Minibinder design against MhqR

The target was the HTH-type transcriptional regulator MhqR from Maioricimonas rarisocia.

Target sequence: MDKLILSGEFADPFTVNDMTSRQRTKQEDSQQLCHSSAEGLIVAILRTNDQFQHRFGRLFREHGLTQPQYNILRILHGEDRPMRCLEVAGRMVTVVPAITSLLDKLEKRNLVTRVRCDQDRRVWYVELTNDGRKLVETMQEPVLSLCEHFVGHLSDQERTRLRQLLDKARSVVDTEQARCS

Starting binder: GLFRRFHLKNGFWNLSPSHEVQLSMIDAIVDGEVDDDALDEDELARLFLERGGTEEMLRRFMRDYRRFARKAQ

This is the structural model for those sequences.
């Protein structure tokens, strides 16, 4: 005869396995959060750079410049001497494959001039013209104001620490380049 | 002080060989460890070496700094 009245004897499989399942899920979630924290930081940097570049690009474009062209003018202004083209290229904040095309455009605008060395006619120097000097000096306050607009709400210590952390993150690239050179 | 003005003009957009040393010197000033207004040339050179600059870097840095200081007069 049927004895199914004792259906309460059937074990609930979810109760027996909860602790093991929770432990594996917890470990997997912790590792995933570690990887997503690194990815989240990289995405934040990329998004920040894109937004800053857009606004700085507008400022430079209002003066007929690109960022690399401004960087060239700023280096020449600060060094306040004729500089060889390769020297300028090596000091730019971004790598440029062909500085001569940038210098051609700046020279057409009479912002720089190229001067050949009398002692060695294969050596070319670049220097600011008066117009180039005036342009850089006019742009100094607008560039500083835009920097303050973006990060002025950070304390001095926060800005310094953020820069140091970005330098630390970039050090893996510097190590790779040193090995290749 | 004069070094901060030098660095504002010459340093942030210019990845010179001493760029990282100069940034470290700026950090010391910003953190209040060094008074920029109290840095004469001897103290500036000592800080540069203390922050990891080489003697070769220092010679170039001091030449450029002195040129800037002359024109700022």

Nothing here was measured; every structure and every effect on binding is a prediction.

For binding to the target, isoleucine in place of Phe12 with aspartate in place of Leu23 was predicted to be beneficial. Either side chain at position 12 only grazed target Val93. Asp23 kept leucine's contact with target Arg163 and added a salt bridge, which may have outweighed repulsion from target Asp167. This variant became the working design.

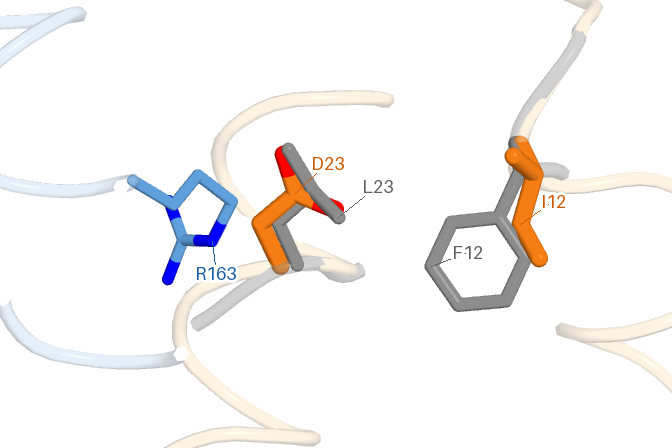
Ile12 and Asp23 with target Arg163; old side chains are gray, new ones orange and target residues blue. Each close-up shows one of several predicted models, with close polar atoms joined by dashes; the text follows the consensus of the predictions, so the two can differ.

The binder bearing tryptophan in place of Leu15, leucine in place of Pro17 and glutamate in place of Asp27 was predicted to stick far worse than the working design. It could not be placed reliably. Leu15 had nestled against target Arg91, Met92 and Val93, where tryptophan may have been too bulky.

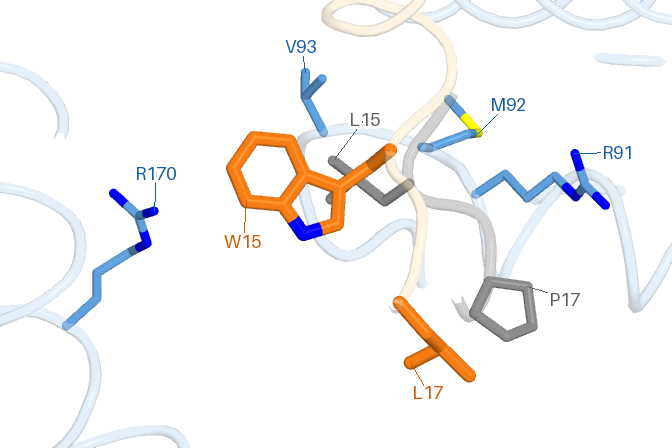
Trp15 and Leu17 with target Arg91, Met92, Val93 and Arg170.

Phenylalanine in place of Leu8, aspartate in place of Asn14 and threonine in place of Val30 left the binder with much weaker predicted binding. Asp14 formed a salt bridge to target Arg91 but lost asparagine's hydrogen bond to target Glu79, a poor partner for another acid. The binder shifted, and its Lys9 and Asn10 left target Gly78.

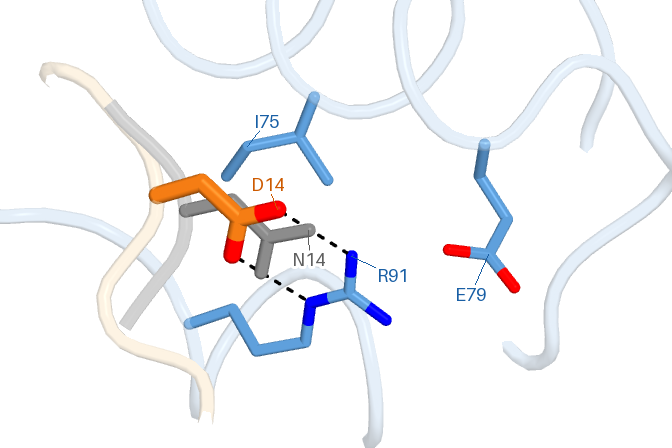
Asp14 with target Ile75, Glu79 and Arg91.

The predicted outcome of phenylalanine in place of Lys9, glycine in place of Asn14 and alanine in place of Pro17 was a large loss of engagement. No dependable complex emerged. Glycine removed the amide that had linked target Glu79 and Arg91, and losing proline may also have loosened the binder's loop.

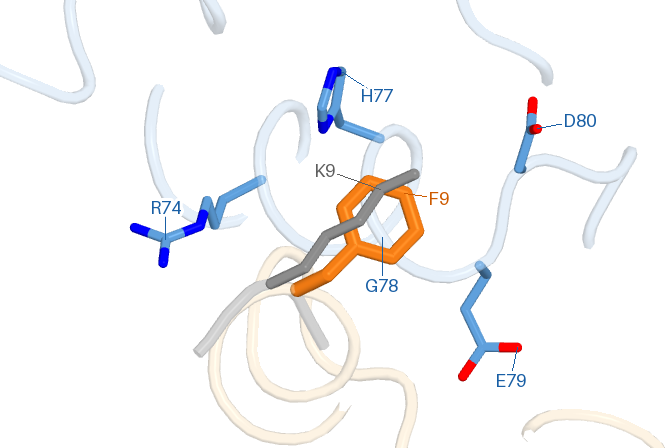
Phe9, overlaid on the earlier pose, with target Arg74, His77 and Gly78.

For leucine in place of Lys9, asparagine in place of Leu15 and leucine in place of Asp23, predicted binding was far lower. The binder's position became uncertain. Asparagine plausibly suited target Met92 and Val93 less than a hydrophobic side chain did, and Leu23 could not pair its charge-free side chain with target Arg163 as aspartate had.

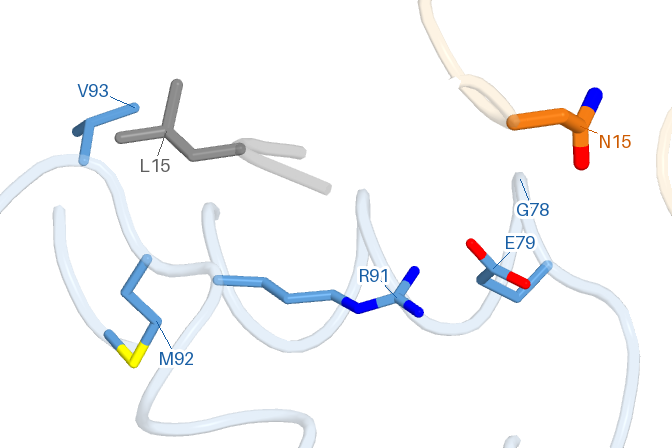
Asn15, overlaid on the earlier pose, with target Arg91, Met92 and Val93.

For binding, arginine in place of Asn10, tryptophan in place of Asn14 and glutamine in place of Asp23 were together predicted to be very harmful. No clear binding mode remained. Both asparagines had hydrogen-bonded to target Glu79, Asn10 to its backbone, and larger residues may not have fitted there.

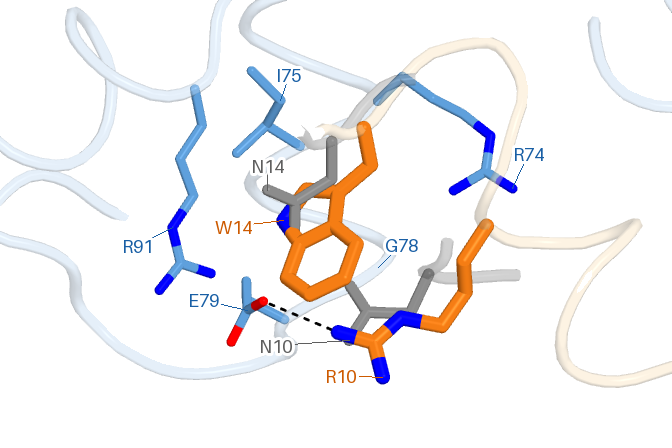
Arg10 and Trp14 with target Ile75, Gly78, Glu79 and Arg91.

The binder bearing isoleucine in place of Leu8, aspartate in place of Asn14 and isoleucine in place of Arg67 was expected to stick much less well than the working design. Its placement was unreliable. Target Glu79 stood to lose both a hydrogen bond from binder Asn14 and a salt bridge from binder Arg67.

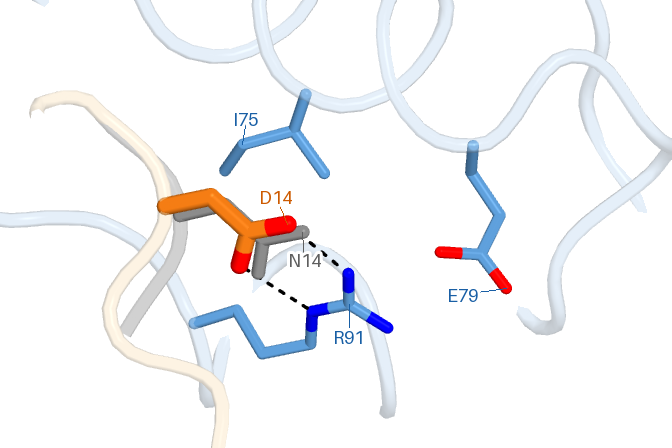
Asp14 with target Ile75, Glu79 and Arg91.

Arginine in place of both Ser16 and Glu20 left the binder holding the target less tightly in the prediction. Arg20 turned a repulsion from target Asp174 into a salt bridge, and Arg16 paired with target Glu79. However, Arg16 also approached positively charged target Arg91, while binder Asn10 lost its hydrogen bond and Arg67 its salt bridge to Glu79. The new pairs apparently did not cover these costs.

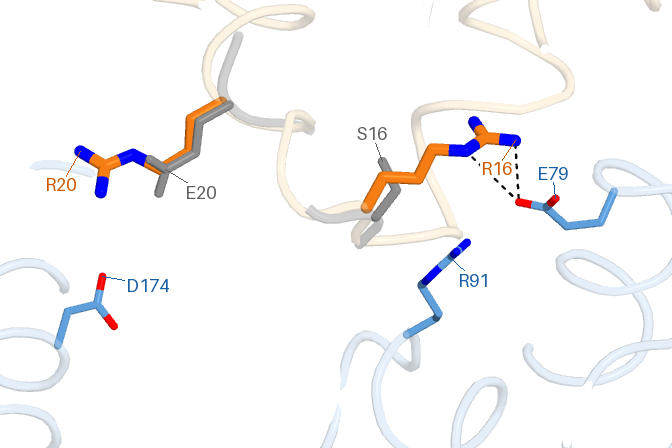
Arg16 and Arg20 with target Glu79, Arg91 and Asp174.

The computed outcome of leucine in place of Lys9, tyrosine in place of Trp13 and proline in place of Leu15 was a severe loss. The complex was poorly defined. Trp13 had lain against target Phe60, Gln67, Tyr70, Asn71, Arg74 and Val93, a pocket that tyrosine might fill less fully. Proline also lacks a backbone NH and could have disturbed the main-chain hydrogen bonding to target Arg91.

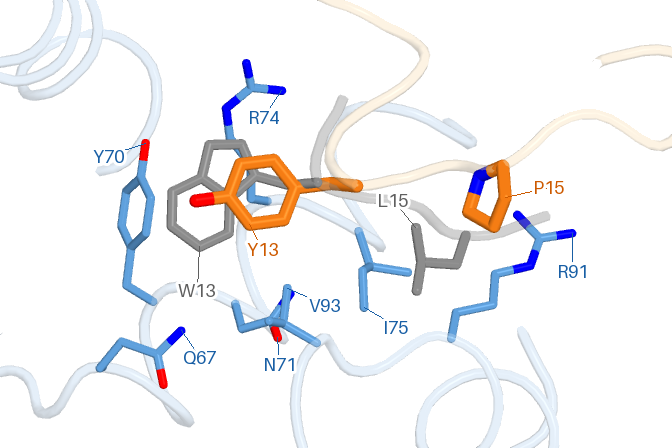
Tyr13 and Pro15 with target Tyr70, Asn71, Arg74, Arg91 and Val93.

For phenylalanine in place of Asn14 with tyrosine in place of Asp23, modelled binding was much lower. No trustworthy arrangement was found. Phenylalanine could not reproduce the side-chain hydrogen bonds to target Glu79 and Arg91, nor tyrosine the salt bridge to target Arg163.

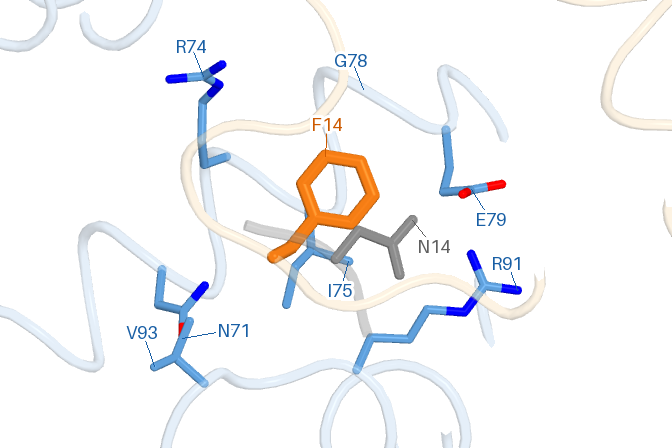
Phe14 with target Ile75, Glu79 and Arg91.

For binding, arginine in place of Lys9 with leucine in place of Lys71 was predicted to be very harmful. Arg9 gave up lysine's contacts with target His77 and Gly78, taking up a backbone hydrogen bond to target Arg74 as binder Leu8 lost its own. Leu71 forfeited the salt bridge to target Asp80. Either loss could have mattered.

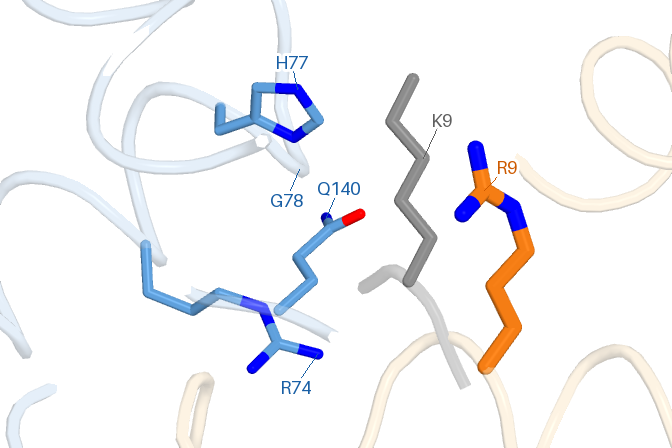
Arg9 with target Arg74, His77, Gly78 and Gln140.

The binder bearing aspartate in place of Ser16 and tyrosine in place of Asp27 was predicted to stick worse than the working design. Asp16 paired with target Arg91 but sat near acidic target Glu79, suggesting that either charge at this position meets an unfavorable neighbor. Tyr27 hydrogen-bonded to target Asp167 but sacrificed the salt bridge to target Arg163 and the hydrogen bond to target Gln164.

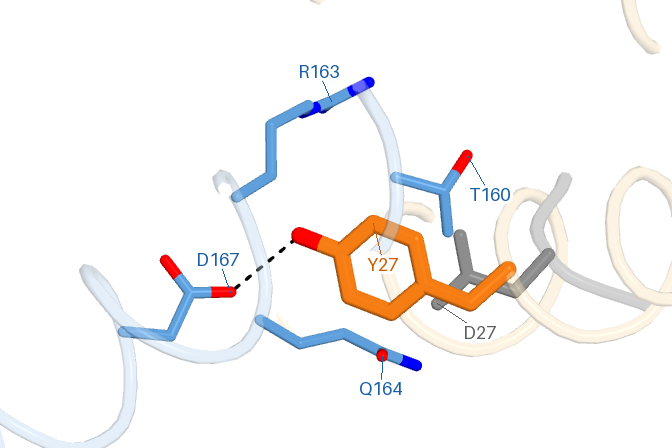
Tyr27 with target Thr160, Arg163, Gln164 and Asp167.

Glutamate in place of Trp13 and leucine in place of Asp23 left the binder with far weaker computed binding. It found no convincing position. Trading a large ring for a charge was probably costly in the pocket lined by target Phe60, Tyr70 and Val93.

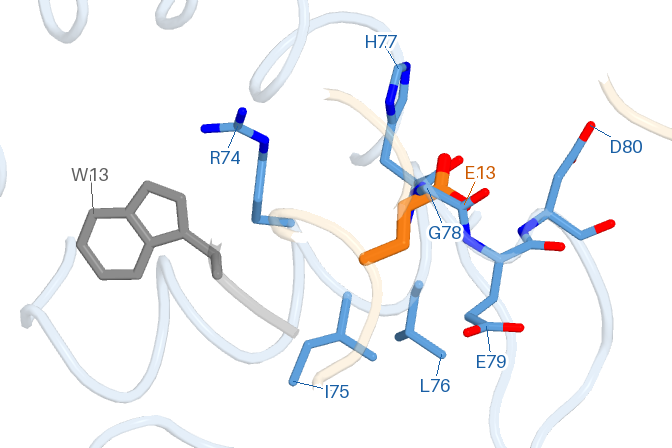
Glu13, overlaid on the earlier pose, with target Arg74, Ile75 and His77.

The predicted outcome of proline in place of Leu8, phenylalanine in place of Trp13 and leucine in place of Asp23 was a large loss. Phe13 stayed in the pocket and reached target Phe56, but no longer met target Gln67 or Val93. Pro8, a likely helix disruptor, lost the backbone hydrogen bond to target Arg74, and Leu23 lay against target Arg163 without a salt bridge.

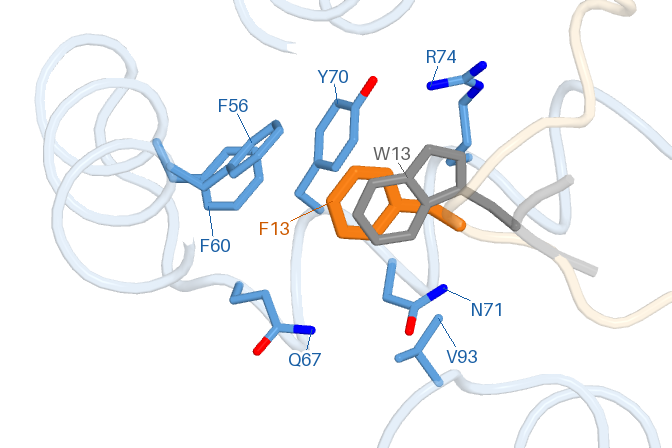
Phe13 with target Phe56, Phe60, Gln67, Tyr70, Asn71, Arg74 and Val93.

For tyrosine in place of Asn10 with glutamine in place of Val30, predicted binding was far lower. Tyr10 still touched target Gly78 and hydrogen-bonded to target Glu79, though no longer to its backbone. Gln30 exchanged contact with target Asp156 for a hydrogen bond to target Thr160. These modest changes did not explain so large a drop.

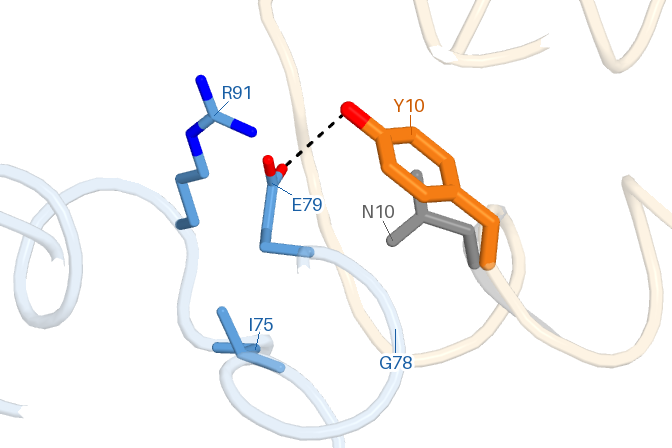
Tyr10 with target Ile75, Gly78, Glu79 and Arg91.

For binding, asparagine in place of Lys9, histidine in place of Ile12 and phenylalanine in place of Trp13 were predicted to be very harmful. The binder could not be located with confidence. A smaller ring in the pocket around target Tyr70 was again a suspect, though never tested alone.

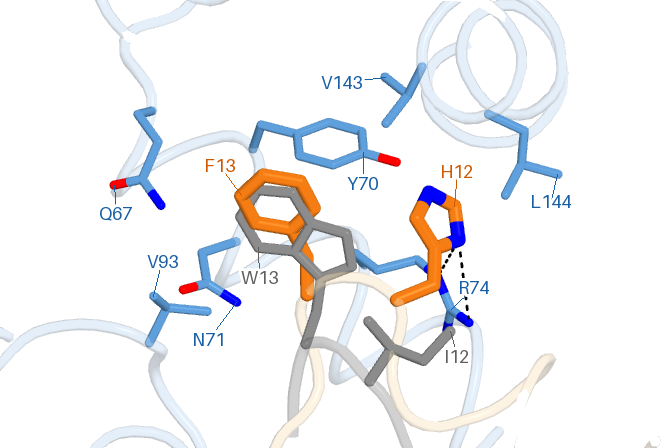
His12 and Phe13 with target Gln67, Tyr70, Asn71, Arg74 and Val93.

The binder bearing aspartate in place of Lys9, glutamine in place of Asp23 and asparagine in place of Asp64 was predicted to stick better than the working design. Asp9 hydrogen-bonded to target His77, where lysine had only rested against it. Asn64 turned a repulsion from target Glu79 into a hydrogen bond. Gln23 kept contact with target Arg163 and gave up both the salt bridge and the repulsion from target Asp167, so that bridge was evidently dispensable here. No mutation could be credited separately, and all three were carried into the new working design.

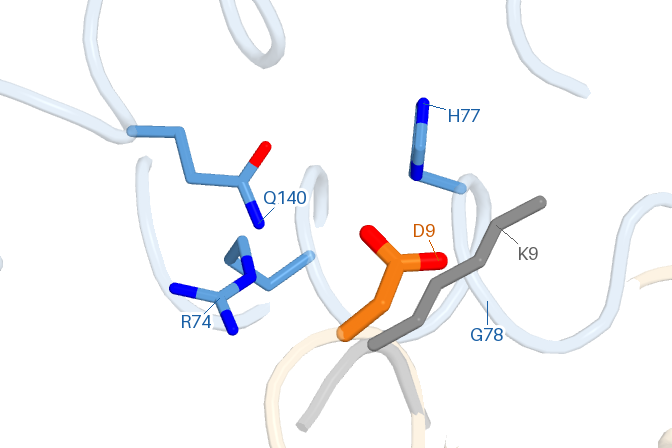
Asp9 with target Arg74, His77, Gly78 and Gln140.

Phenylalanine in place of Asp9 and leucine in place of Gln23 left the binder gripping the target far less tightly in the prediction. Leu23 still touched target Arg163, but Phe9 abandoned target His77 for target Arg74, Gln140 and Leu144. The binder shifted, perhaps to accommodate the ring, and its Leu8 and Asn14 lost their hydrogen bonds to target Arg74 and Glu79, respectively.

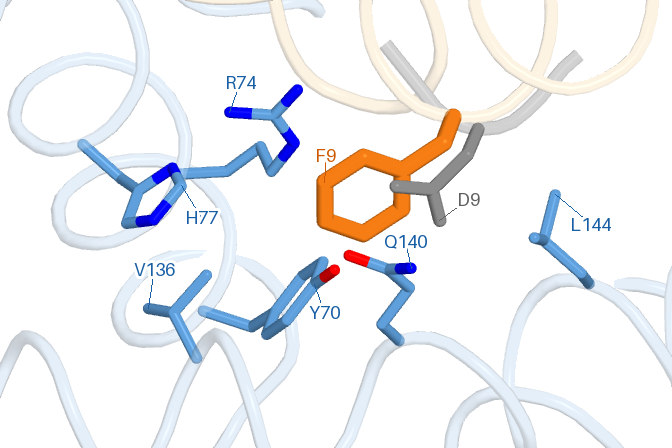
Phe9 with target Arg74, His77, Gln140 and Leu144, the old binder overlaid on the new pose.

The best design therefore carried Asp9, Ile12, Gln23 and Asn64. It was predicted to bind far better than the starting binder, with a confidently modelled interface.

Final binder: GLFRRFHLDNGIWNLSPSHEVQQSMIDAIVDGEVDDDALDEDELARLFLERGGTEEMLRRFMRNYRRFARKAQ

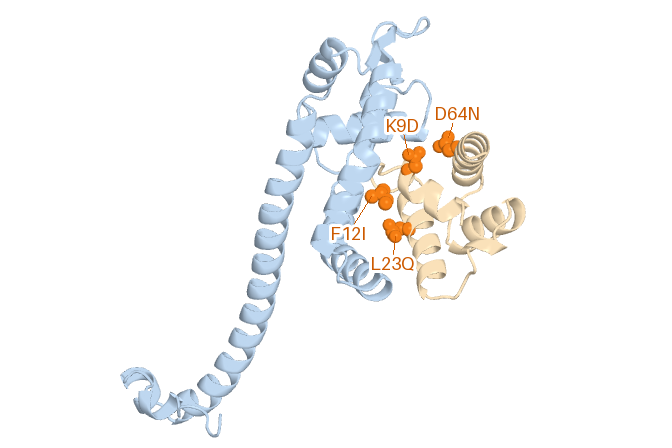
The final complex, with the target pale blue, the binder pale orange and side chains that differ from the start as orange spheres.

The predictions favored keeping the binder's central loop: a large aromatic Trp13 in the pocket around target Tyr70, a neutral amide at Asn14 between target Glu79 and Arg91, and a hydrophobic Leu15 against target Met92 and Val93. Every variant that altered one of these fared far worse, although each also carried other mutations.

Around that loop, the predictions favored Leu8 against target Leu144, a short acid at position 9 for target His77, and a small Asn10 beside target Gly78. The target's acidic Glu79 and Asp80 were served by binder Asn64, Arg67 and Lys71. Target Arg163 suited an acid at position 27 and a polar residue, aspartate or glutamine, at position 23, with binder Val30 resting against target Asp156. On the same evidence, it seemed best to avoid hydrophobic residues at position 9, bulky ones at position 10, either charge at position 16, and acids facing target Glu79.